Study Guide: Binding the Arginine-Rich Face of a UPF0033 Domain

The target is a UPF0033 domain-containing protein from Comamonadaceae. The site poses a mixed chemical problem. Target Arg33, Arg36 and Arg39 crowd one side with positive charge, while Leu29, Val31, Leu32, Leu62, Leu63 and Val67 offer greasy surface. His35 and His66 sit among them, Glu59 adds a lone negative charge, and Gly26, Ser27 and Pro28 form a loop at the edge. Which side chains on a small helical binder suit each part? Every structure and every change in binding below is a computational model's prediction, not an observation.

Target sequence: MSGPNHNQRETPANQATPELDARGLGSPLPVLRAHRAMRELLPGEQLRVLTSHPQTVTEFQLLAKHVPGCELLSQEEREGSFVHLLLRRR
Starting binder, the first baseline: MSEEVDEELLRWVKNVKKRFRAFLKEVKDEDEVKEYAHLMLELVVFDAGIFAEELAKKGRVSEEDLERLKRDFRKIIEKIIEELLKQ

The two are predicted to dock like this:
Amino acid sequence: MSGPNHNQRETPANQATPELDARGLGSPLPVLRAHRAMRELLPGEQLRVLTSHPQTVTEFQLLAKHVPGCELLSQEEREGSFVHLLLRRR
Amino acid sequence: MSEEVDEELLRWVKNVKKRFRAFLKEVKDEDEVKEYAHLMLELVVFDAGIFAEELAKKGRVSEEDLERLKRDFRKIIEKIIEELLKQ
Repeated sequence: MSGPNHNQRETPANQATPELDARGLGSPLPVLRAHRAMRELLPGEQLRVLTSHPQTVTEFQLLAKHVPGCELLSQEEREGSFVHLLLRRR
Repeated sequence: MSEEVDEELLRWVKNVKKRFRAFLKEVKDEDEVKEYAHLMLELVVFDAGIFAEELAKKGRVSEEDLERLKRDFRKIIEKIIEELLKQ
């Protein structure tokens, strides 16, 4: 005879913001890969994207402008790279 | 004449086409490919527009012709994307 099942919910491990390393990729790959990754998120989830080229600052603004449900929360420069934080709105 | 500019633009577009084709090899669903092509079109058109604005700043294209040049770039890029998708 087995004991009763354990009913407690488990907290998922590794609930960190997903990160996409797109450094070294040429246009338009960083944005295209970010868009692909955003499709795999749930609404309310965020994605951090790392890129190398300063033009990606504007390109990620275009991603957020032209892709419904994608929001650009912040952009920062870090040691010669650029870090873009995206939010899936819906 | 702007033959050097035309060659530089064509080389630039060819490199973007090569990178897009490499990405498409990783995508299996044809409907998904069409969605990415739309986003790529807008990104590449934006990048081409930046190139056109640089030409205007250098005096190679008049400000009056800038909008026409941007429309020409869009048409060229649309055709390239359509060829990649094999319509």

1. Problem: On the binder's second helix, Leu39 packs against target Leu32, His35, Leu63 and Val67, and Leu43 against Pro28 and Val31. I'm tempted to drop L39E/L43F from the panel. Would that mean missing a better binder? Solution: No, drop it; predicted binding falls by a large margin and the baseline stands. The model finds no placement it trusts, so there are no new contacts to read. A likely factor is Glu39, which puts a charge where the target is largely greasy, though L43F could share the blame.

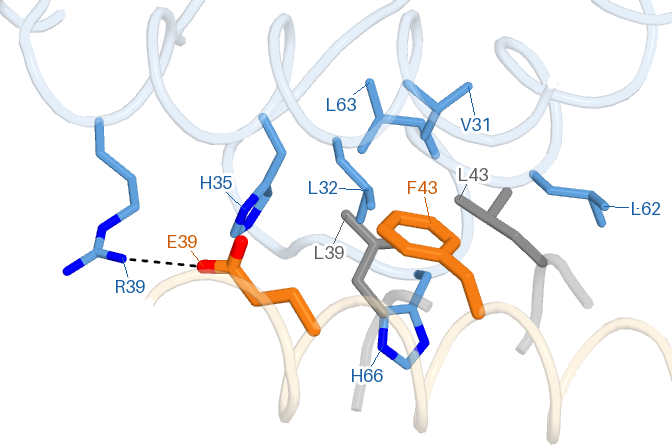
Close-up of L39E/L43F with target Val31, Leu32, His35, Arg39, Leu62, Leu63 and His66; the old side chains are gray, the new ones orange and the target's residues blue. Throughout, dashed lines are the polar contacts of just the one model drawn; the description keeps to bonds found in a majority of the models.

2. Problem: Further along the same binder helix, His38 has no steady contact, while Phe46 packs on target Thr58 and Leu62. Does H38W/F46N do anything to binding at all? Solution: Yes, it is predicted to strengthen it, and this mutant becomes the baseline. Trp38 only grazes target His66, and Asn46 keeps Leu62 but loses Thr58. The whole pose shifts: binder Glu26 now reaches target Leu29 and Leu32, and binder Glu32 pairs with Arg36. These contacts don't show which change helps.

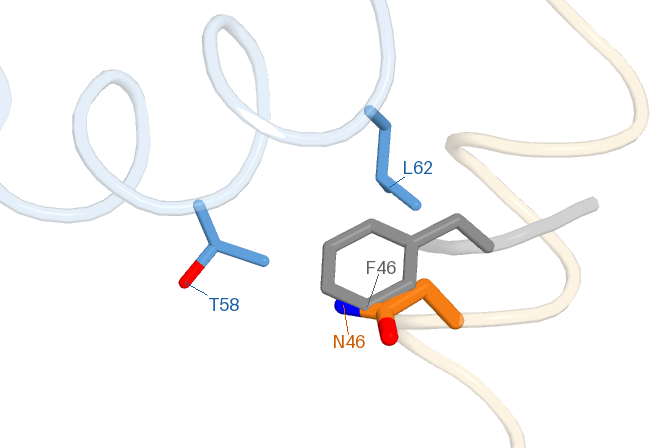
Close-up of F46N with target Thr58 and Leu62.

3. Problem: Binder Glu26, on the first helix, packs on target Leu29, Leu32 and Arg33 and forms salt bridges with Arg33 and Arg36. Glu32, in the loop between the helices, pairs with Arg36. Asp47, on the second helix, sits near like-charged Glu59. Rate E26N/E32M/D47Y as a modification to the binder's binding. Solution: Harmful, most likely, and severely so; the baseline stays. No reliable pose emerges. The mutant gives up two negative charges that face arginines, which probably costs more than easing the repulsion near Glu59 could return.

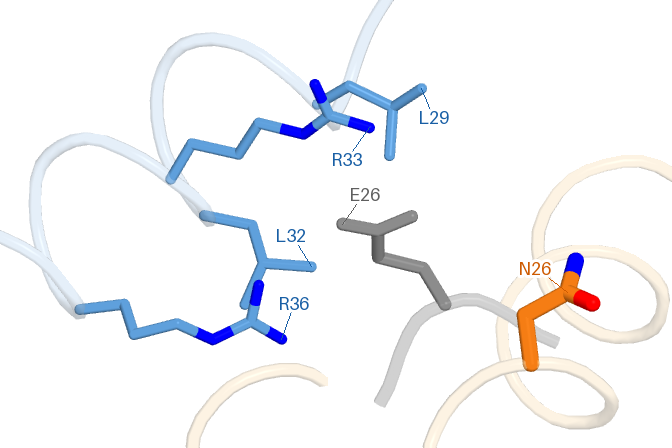
Close-up of E26N, laid onto the earlier design's pose, with target Leu29, Leu32, Arg33 and Arg36.

4. Problem: Loop residue Glu32 of the binder still pairs with target Arg36, and helix residue Asn46 packs on Leu62. True or false: with E32K/N46S, the binder no longer binds the target as well as the baseline. Solution: True; it is predicted to bind far less well, and the baseline is kept. The model cannot settle on a pose. Lys32 would bring positive charge towards arginines, a plausible source of repulsion, but the part played by Ser46 is unresolved.

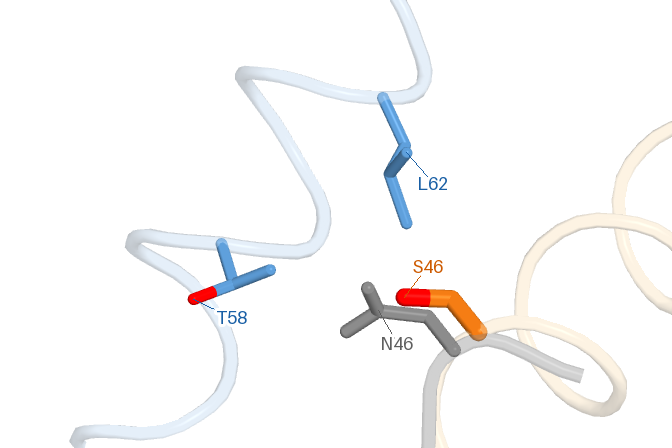
Close-up of N46S, laid onto the earlier design's pose, with target Thr58 and Leu62.

5. Problem: Early in the binder's second helix, Glu35 forms a salt bridge with target Arg39, and Tyr36 packs on Leu32 and His35 with a hydrogen bond to His35. Describe how the E35Q/Y36I variant binds the target compared with the baseline. Solution: Much more weakly, by prediction, so the baseline holds. Gln35 keeps only a hydrogen bond to Arg39, and Ile36 keeps the packing but not the hydrogen bond. Binder Glu26 also loses Leu32 and its salt bridge with Arg36. Lost charge and polarity probably both matter.

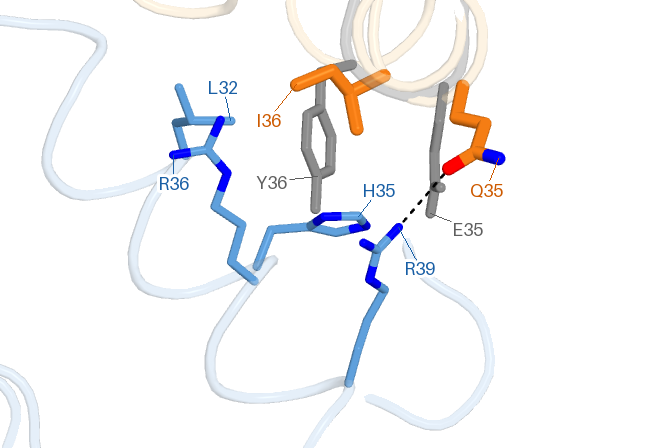
Close-up of Y36I/E35Q with target Leu32, His35, Arg36 and Arg39.

6. Problem: Binder Glu35 pairs with target Arg39, and Leu39, one helical turn on, packs on Val31 and Leu63. How does the E35Q/L39N variant stack up against the baseline on binding? Solution: Far behind it, the model predicts, and the baseline remains. No pose is trustworthy enough to describe. Asn39 is a polar side chain facing greasy neighbors, a likely penalty, though E35Q also removes a charge.

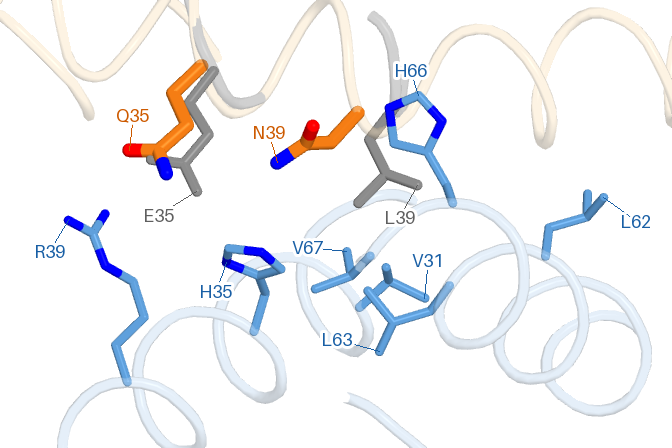
Close-up of L39N/E35Q, laid onto the earlier design's pose, with target Val31, His35, Arg39, Leu62, Leu63, His66 and Val67.

7. Problem: Binder Glu32 in the loop pairs with target Arg36, and Leu43 on the second helix packs on Val31, Glu59 and Leu62. I'm tempted to drop E32D/L43V from the panel. Would that mean missing a better binder? Solution: Yes, keep it; predicted binding improves by a large margin, and this is the new baseline. Asp32 now packs on and pairs with Arg39. Val43 keeps Val31 and Glu59 but not Leu62. Binder Arg19 gains packing on Gly26 and Leu29 and a hydrogen bond to the backbone of Ser27, while Glu26 loses Leu29 and Leu32. Both new side chains are smaller yet keep their chemical character, which may allow a better fit.

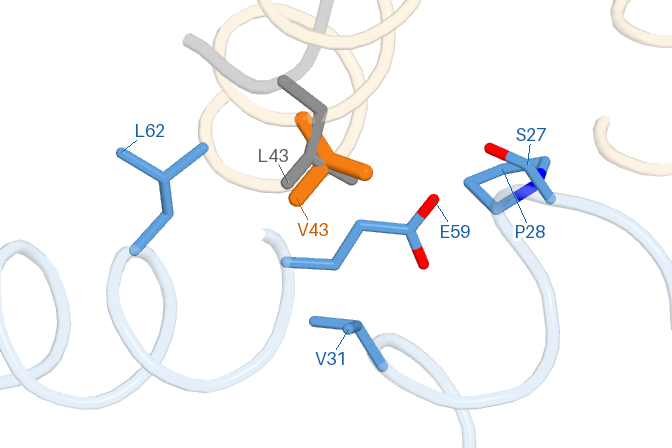
Close-up of L43V with target Ser27, Pro28, Val31, Glu59 and Leu62.

8. Problem: Binder Glu7, on the first helix, has no steady contact; Met40, on the second, packs on target Pro28 and Leu32. Does E7R/M40S do anything to binding at all? Solution: Yes, it is predicted to weaken it, and the baseline stays. Arg7 still touches nothing steadily. Ser40 keeps both neighbors, binder Glu35 gains packing on His35, and Tyr36 loses Leu32. Serine is smaller and more polar than methionine, so it probably fills this greasy spot less well.

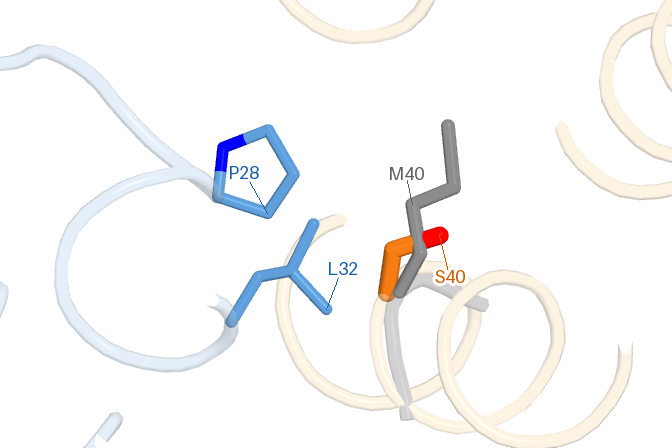
Close-up of M40S with target Pro28 and Leu32.

9. Problem: Binder Asp32 packs on and pairs with target Arg39, Glu42 packs on His66, and Val43 packs on Val31 and Glu59. Rate D32A/E42D/V43I as a modification to the binder's binding. Solution: Harmful, most likely, by a wide margin; the baseline is unchanged. Ala32 has no steady contact, Asp42 only grazes Leu62 and His66, and Ile43 keeps its neighbors. Binder Arg19 loses Gly26, Leu29 and the Ser27 backbone, bonding and packing to Ser27 in another way, while Glu26 gains Leu29. The lost charge opposite Arg39 is a reasonable suspect.

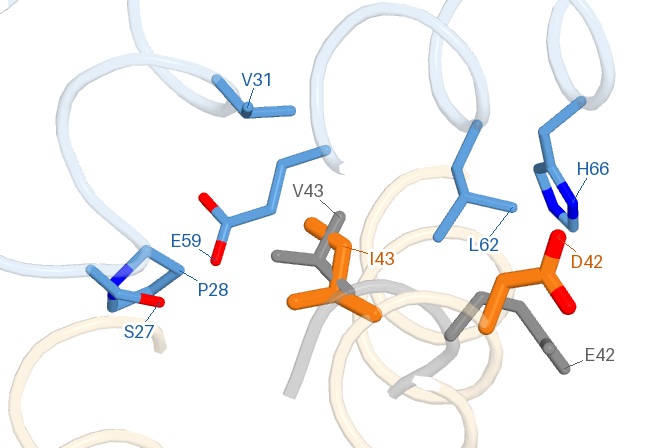
Close-up of V43I/E42D with target Ser27, Pro28, Val31, Glu59, Leu62 and His66.

10. Problem: Binder Tyr36 packs on target Leu32, His35 and Arg36, and Glu42 on His66. Asp47 hydrogen-bonds to Ser27 and packs on Glu59 despite their like charges. True or false: with Y36W/E42I/D47A, the binder no longer binds the target as well as the baseline. Solution: True; it is predicted to bind far less well, and the baseline stands. The model offers no dependable pose. Alanine's side chain cannot make a hydrogen bond like the one Asp47 has with Ser27, but the three changes cannot be separated.

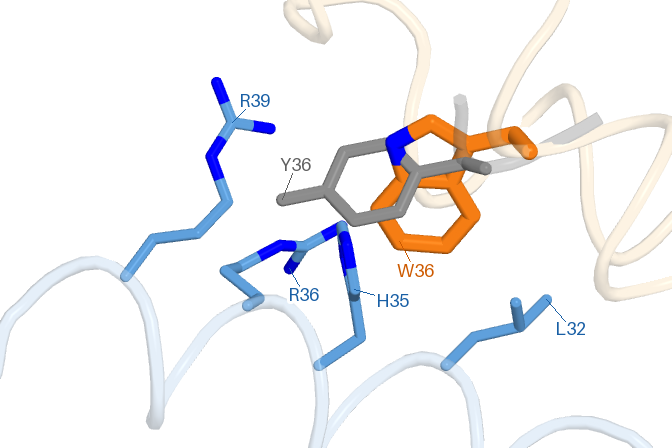
Close-up of Y36W with target Leu32, His35, Arg36 and Arg39.

11. Problem: Two acids in the binder's loop face arginines: Glu30 pairs with target Arg36, and Asp32 packs on and pairs with Arg39. Describe how the E30W/D32G variant binds the target compared with the baseline. Solution: More weakly, by prediction, so the baseline is retained. Trp30 packs on Leu32 and Arg36, and Gly32 barely reaches Arg39. Binder Arg19 gains a different hydrogen bond to Ser27 but loses Gly26, Leu29 and the Ser27 backbone; Glu26 gains Leu29. Two salt bridges are gone, and the tryptophan's packing seems not to repay them.

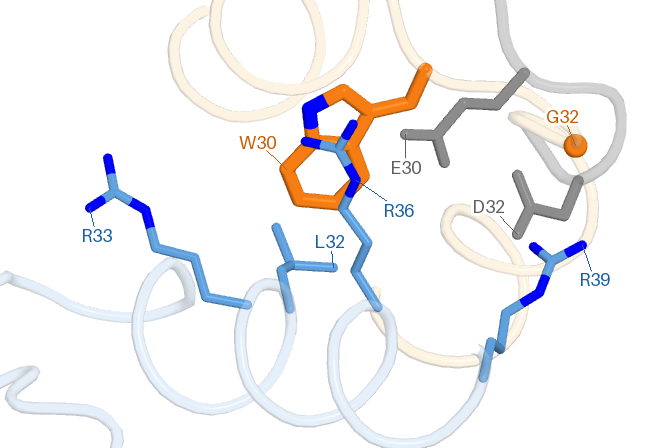
Close-up of E30W/D32G with target Leu32, Arg33, Arg36 and Arg39.

12. Problem: On the binder's first helix, Val16 brushes target Ser27 and Pro28, while Arg19 packs on Gly26 and Leu29 and hydrogen-bonds to the Ser27 backbone. On the second, Asn46 packs on Leu62. How does the V16M/R19S/N46E variant stack up against the baseline on binding? Solution: Well behind it, the model predicts; the baseline remains. Met16 has no steady contact, Ser19 keeps only Leu29, and Glu46 still packs on Leu62. Binder Tyr36 loses Leu32. Serine is probably too short to replace the arginine's reach.

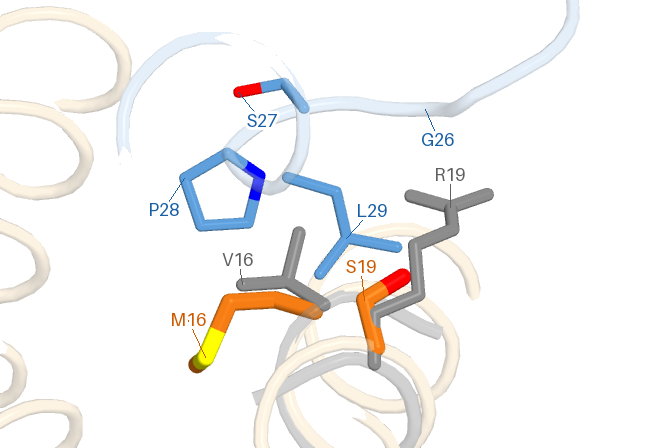
Close-up of R19S/V16M with target Gly26, Ser27, Pro28 and Leu29.

13. Problem: Binder Glu30 in the loop pairs with target Arg36, and Val43 on the second helix packs on Val31 and Glu59. I'm tempted to drop E30Q/V43H from the panel. Would that mean missing a better binder? Solution: No, drop it; predicted binding declines sharply and the baseline is kept. There is no pose to rely on. Glutamine carries no charge to pair with Arg36, and histidine is more polar than valine; either could contribute.

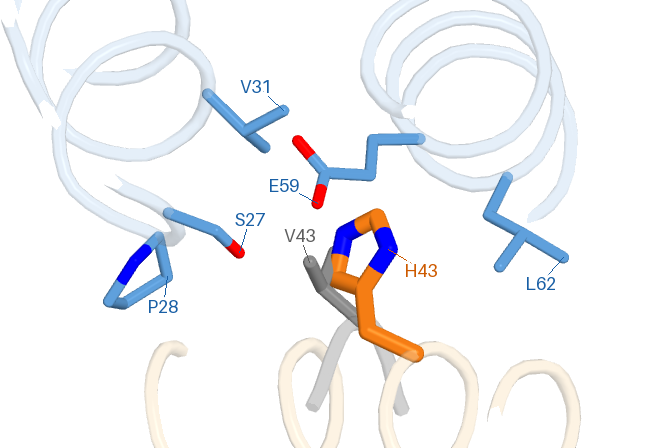
Close-up of V43H with target Ser27, Pro28, Val31, Glu59 and Leu62.

14. Problem: Binder Arg19 packs on target Gly26 and Leu29 and hydrogen-bonds to the Ser27 backbone, Glu35 pairs with Arg39, and Ile50, farther down the second helix, brushes Gln55. Does R19H/E35Q/I50E do anything to binding at all? Solution: Yes, it is predicted to weaken it greatly, and the baseline holds. His19 keeps the packing but not the hydrogen bond, Gln35 only skims His35 and Arg39, and Glu50 skims Gln55 and Thr58. Losing the charge that pairs with Arg39 probably hurts, alongside the other changes.

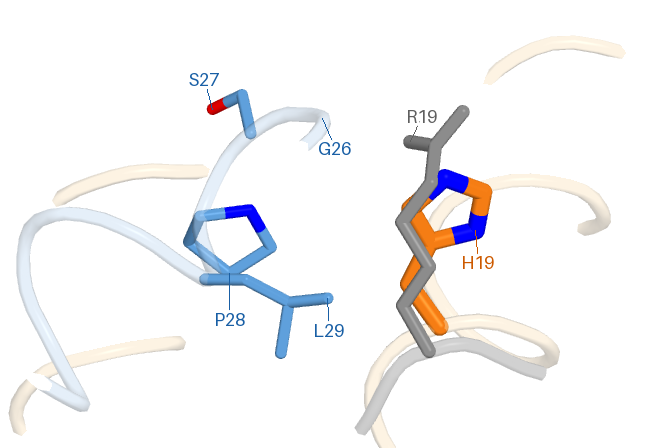
Close-up of R19H with target Gly26, Ser27, Pro28 and Leu29.

15. Problem: Three second-helix positions change at once. Binder Tyr36 packs on target Leu32, His35 and Arg36, Glu42 on His66, and Asn46 on Leu62. Rate Y36I/E42I/N46D as a modification to the binder's binding. Solution: Harmful, most likely, and strongly so; the baseline stays. The model commits to no pose. Isoleucine lacks tyrosine's aromatic ring and hydroxyl, a possible cost beside His35 and Arg36, but no single change can be blamed.

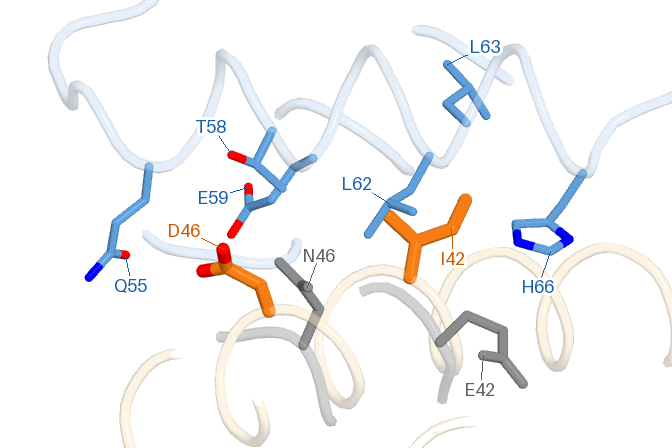
Close-up of E42I/N46D with target Gln55, Thr58, Glu59, Leu62, Leu63 and His66.

16. Problem: Binder Glu35 pairs with target Arg39, Glu42 packs on His66, and Asp47 hydrogen-bonds to Ser27 while packing on Glu59. True or false: with E35A/E42N/D47T, the binder no longer binds the target as well as the baseline. Solution: True; a large loss is predicted, and the baseline is unchanged. Again no placement is convincing. Alanine cannot form a salt bridge with Arg39, which is a likely part of the loss.

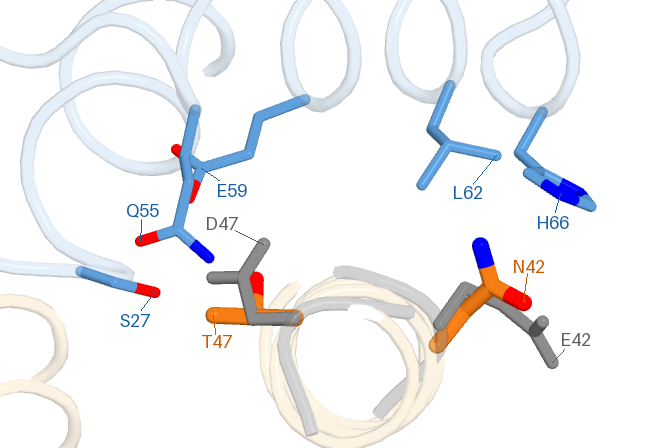
Close-up of D47T/E42N, laid onto the earlier design's pose, with target Ser27, Gln55, Glu59, Leu62 and His66.

17. Problem: Binder Phe23, on the first helix, packs on target Leu29, Leu32 and Arg33. On the second, Leu41 has no steady contact and Glu42 packs on His66. Describe how the F23A/L41K/E42I variant binds the target compared with the baseline. Solution: More tightly, by prediction, and it becomes the baseline. Ala23 packs on Pro28 and Leu29, Lys41 still touches nothing steadily, and Ile42 packs on both Leu62 and His66. Binder Val27 gains Leu32, while Arg19 loses Leu29, and Phe20 and Leu39 each lose Leu32. Greasy Ile42 against Leu62 may help, but the gain belongs to the set.

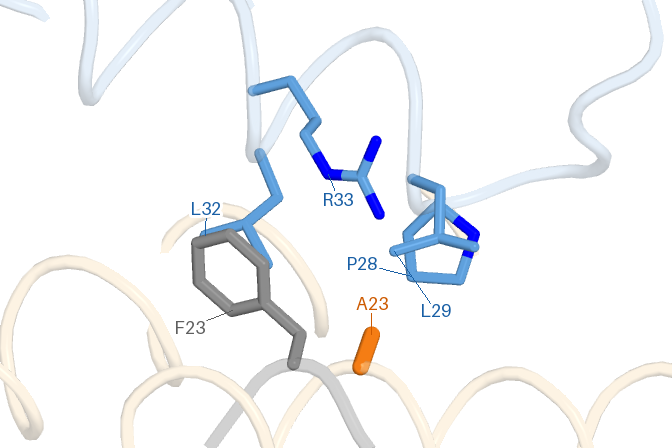
Close-up of F23A with target Pro28, Leu29, Leu32 and Arg33.

18. Problem: Binder Lys28, in the loop, has no steady contact. Tyr36 packs on target Leu32, His35, Arg36 and Arg39 and hydrogen-bonds to Arg39. How does the K28R/Y36I variant stack up against the baseline on binding? Solution: Far behind it, the model predicts, so the baseline stands. Arg28 lies near like-charged Arg36, and Ile36 keeps only Leu32. Binder Arg19 gains a hydrogen bond to Ser27 but loses Gly26; Glu26 gains Leu29 and a hydrogen bond from its backbone to Arg36. Ala23 loses Leu29, and Val27 loses Leu32. Tyrosine's lost contacts and the added positive charge are both plausible causes.

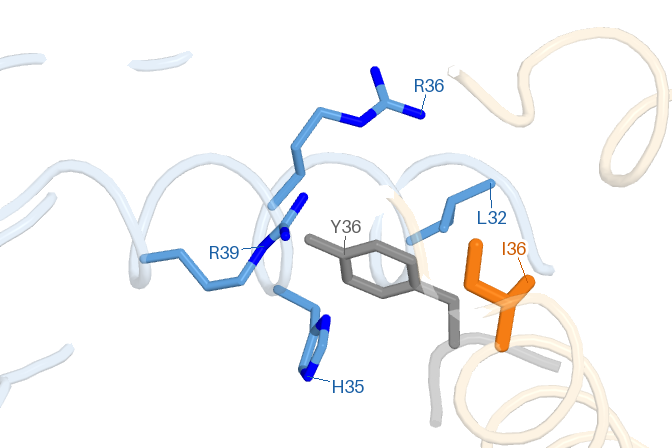
Close-up of Y36I with target Leu32, His35, Arg36 and Arg39.

The best design overall is the F23A/L41K/E42I mutant, which also carries H38W, F46N, E32D and L43V. It is predicted to bind far better than the starting design.

Final binder: MSEEVDEELLRWVKNVKKRFRAALKEVKDEDDVKEYAWLMKIVVVNDAGIFAEELAKKGRVSEEDLERLKRDFRKIIEKIIEELLKQ

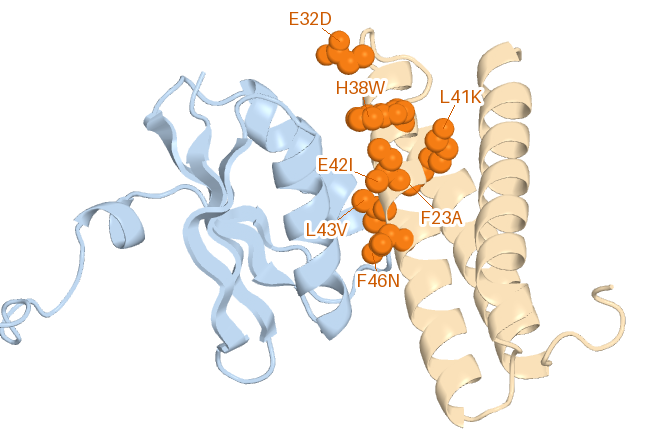
The whole final complex, with the target pale blue, the binder pale orange, and the side chains that differ from the start shown as orange spheres.

What does this target want from a binder? The predictions favor negative charge facing target Arg33, Arg36 and Arg39, supplied by binder Glu26, Glu30, Asp32 and Glu35. Every mutant that neutralizes one of these acids, or reverses its charge, does worse, though always with other changes present. At position 32, aspartate looks preferable to glutamate, but that swap came with L43V. Tyr36 is best left alone, since isoleucine and tryptophan both appear only in losing mutants.

The greasy surface calls for Leu39 and Met40, with valine at 43; phenylalanine, isoleucine and histidine there all sit in losing sets. Position 42 accepts isoleucine in the best design, yet the same change also appears in two losing mutants, so its value depends on its company. Asn46 outlasts serine, glutamate and aspartate, for reasons the contacts leave unclear. At the loop edge, Arg19 and Asp47 both reach Ser27, and no replacement tried at either one accompanies a gain. What the predictions advise against is positive charge near the arginines, polar or charged groups at position 39, and trading away the acids for extra packing.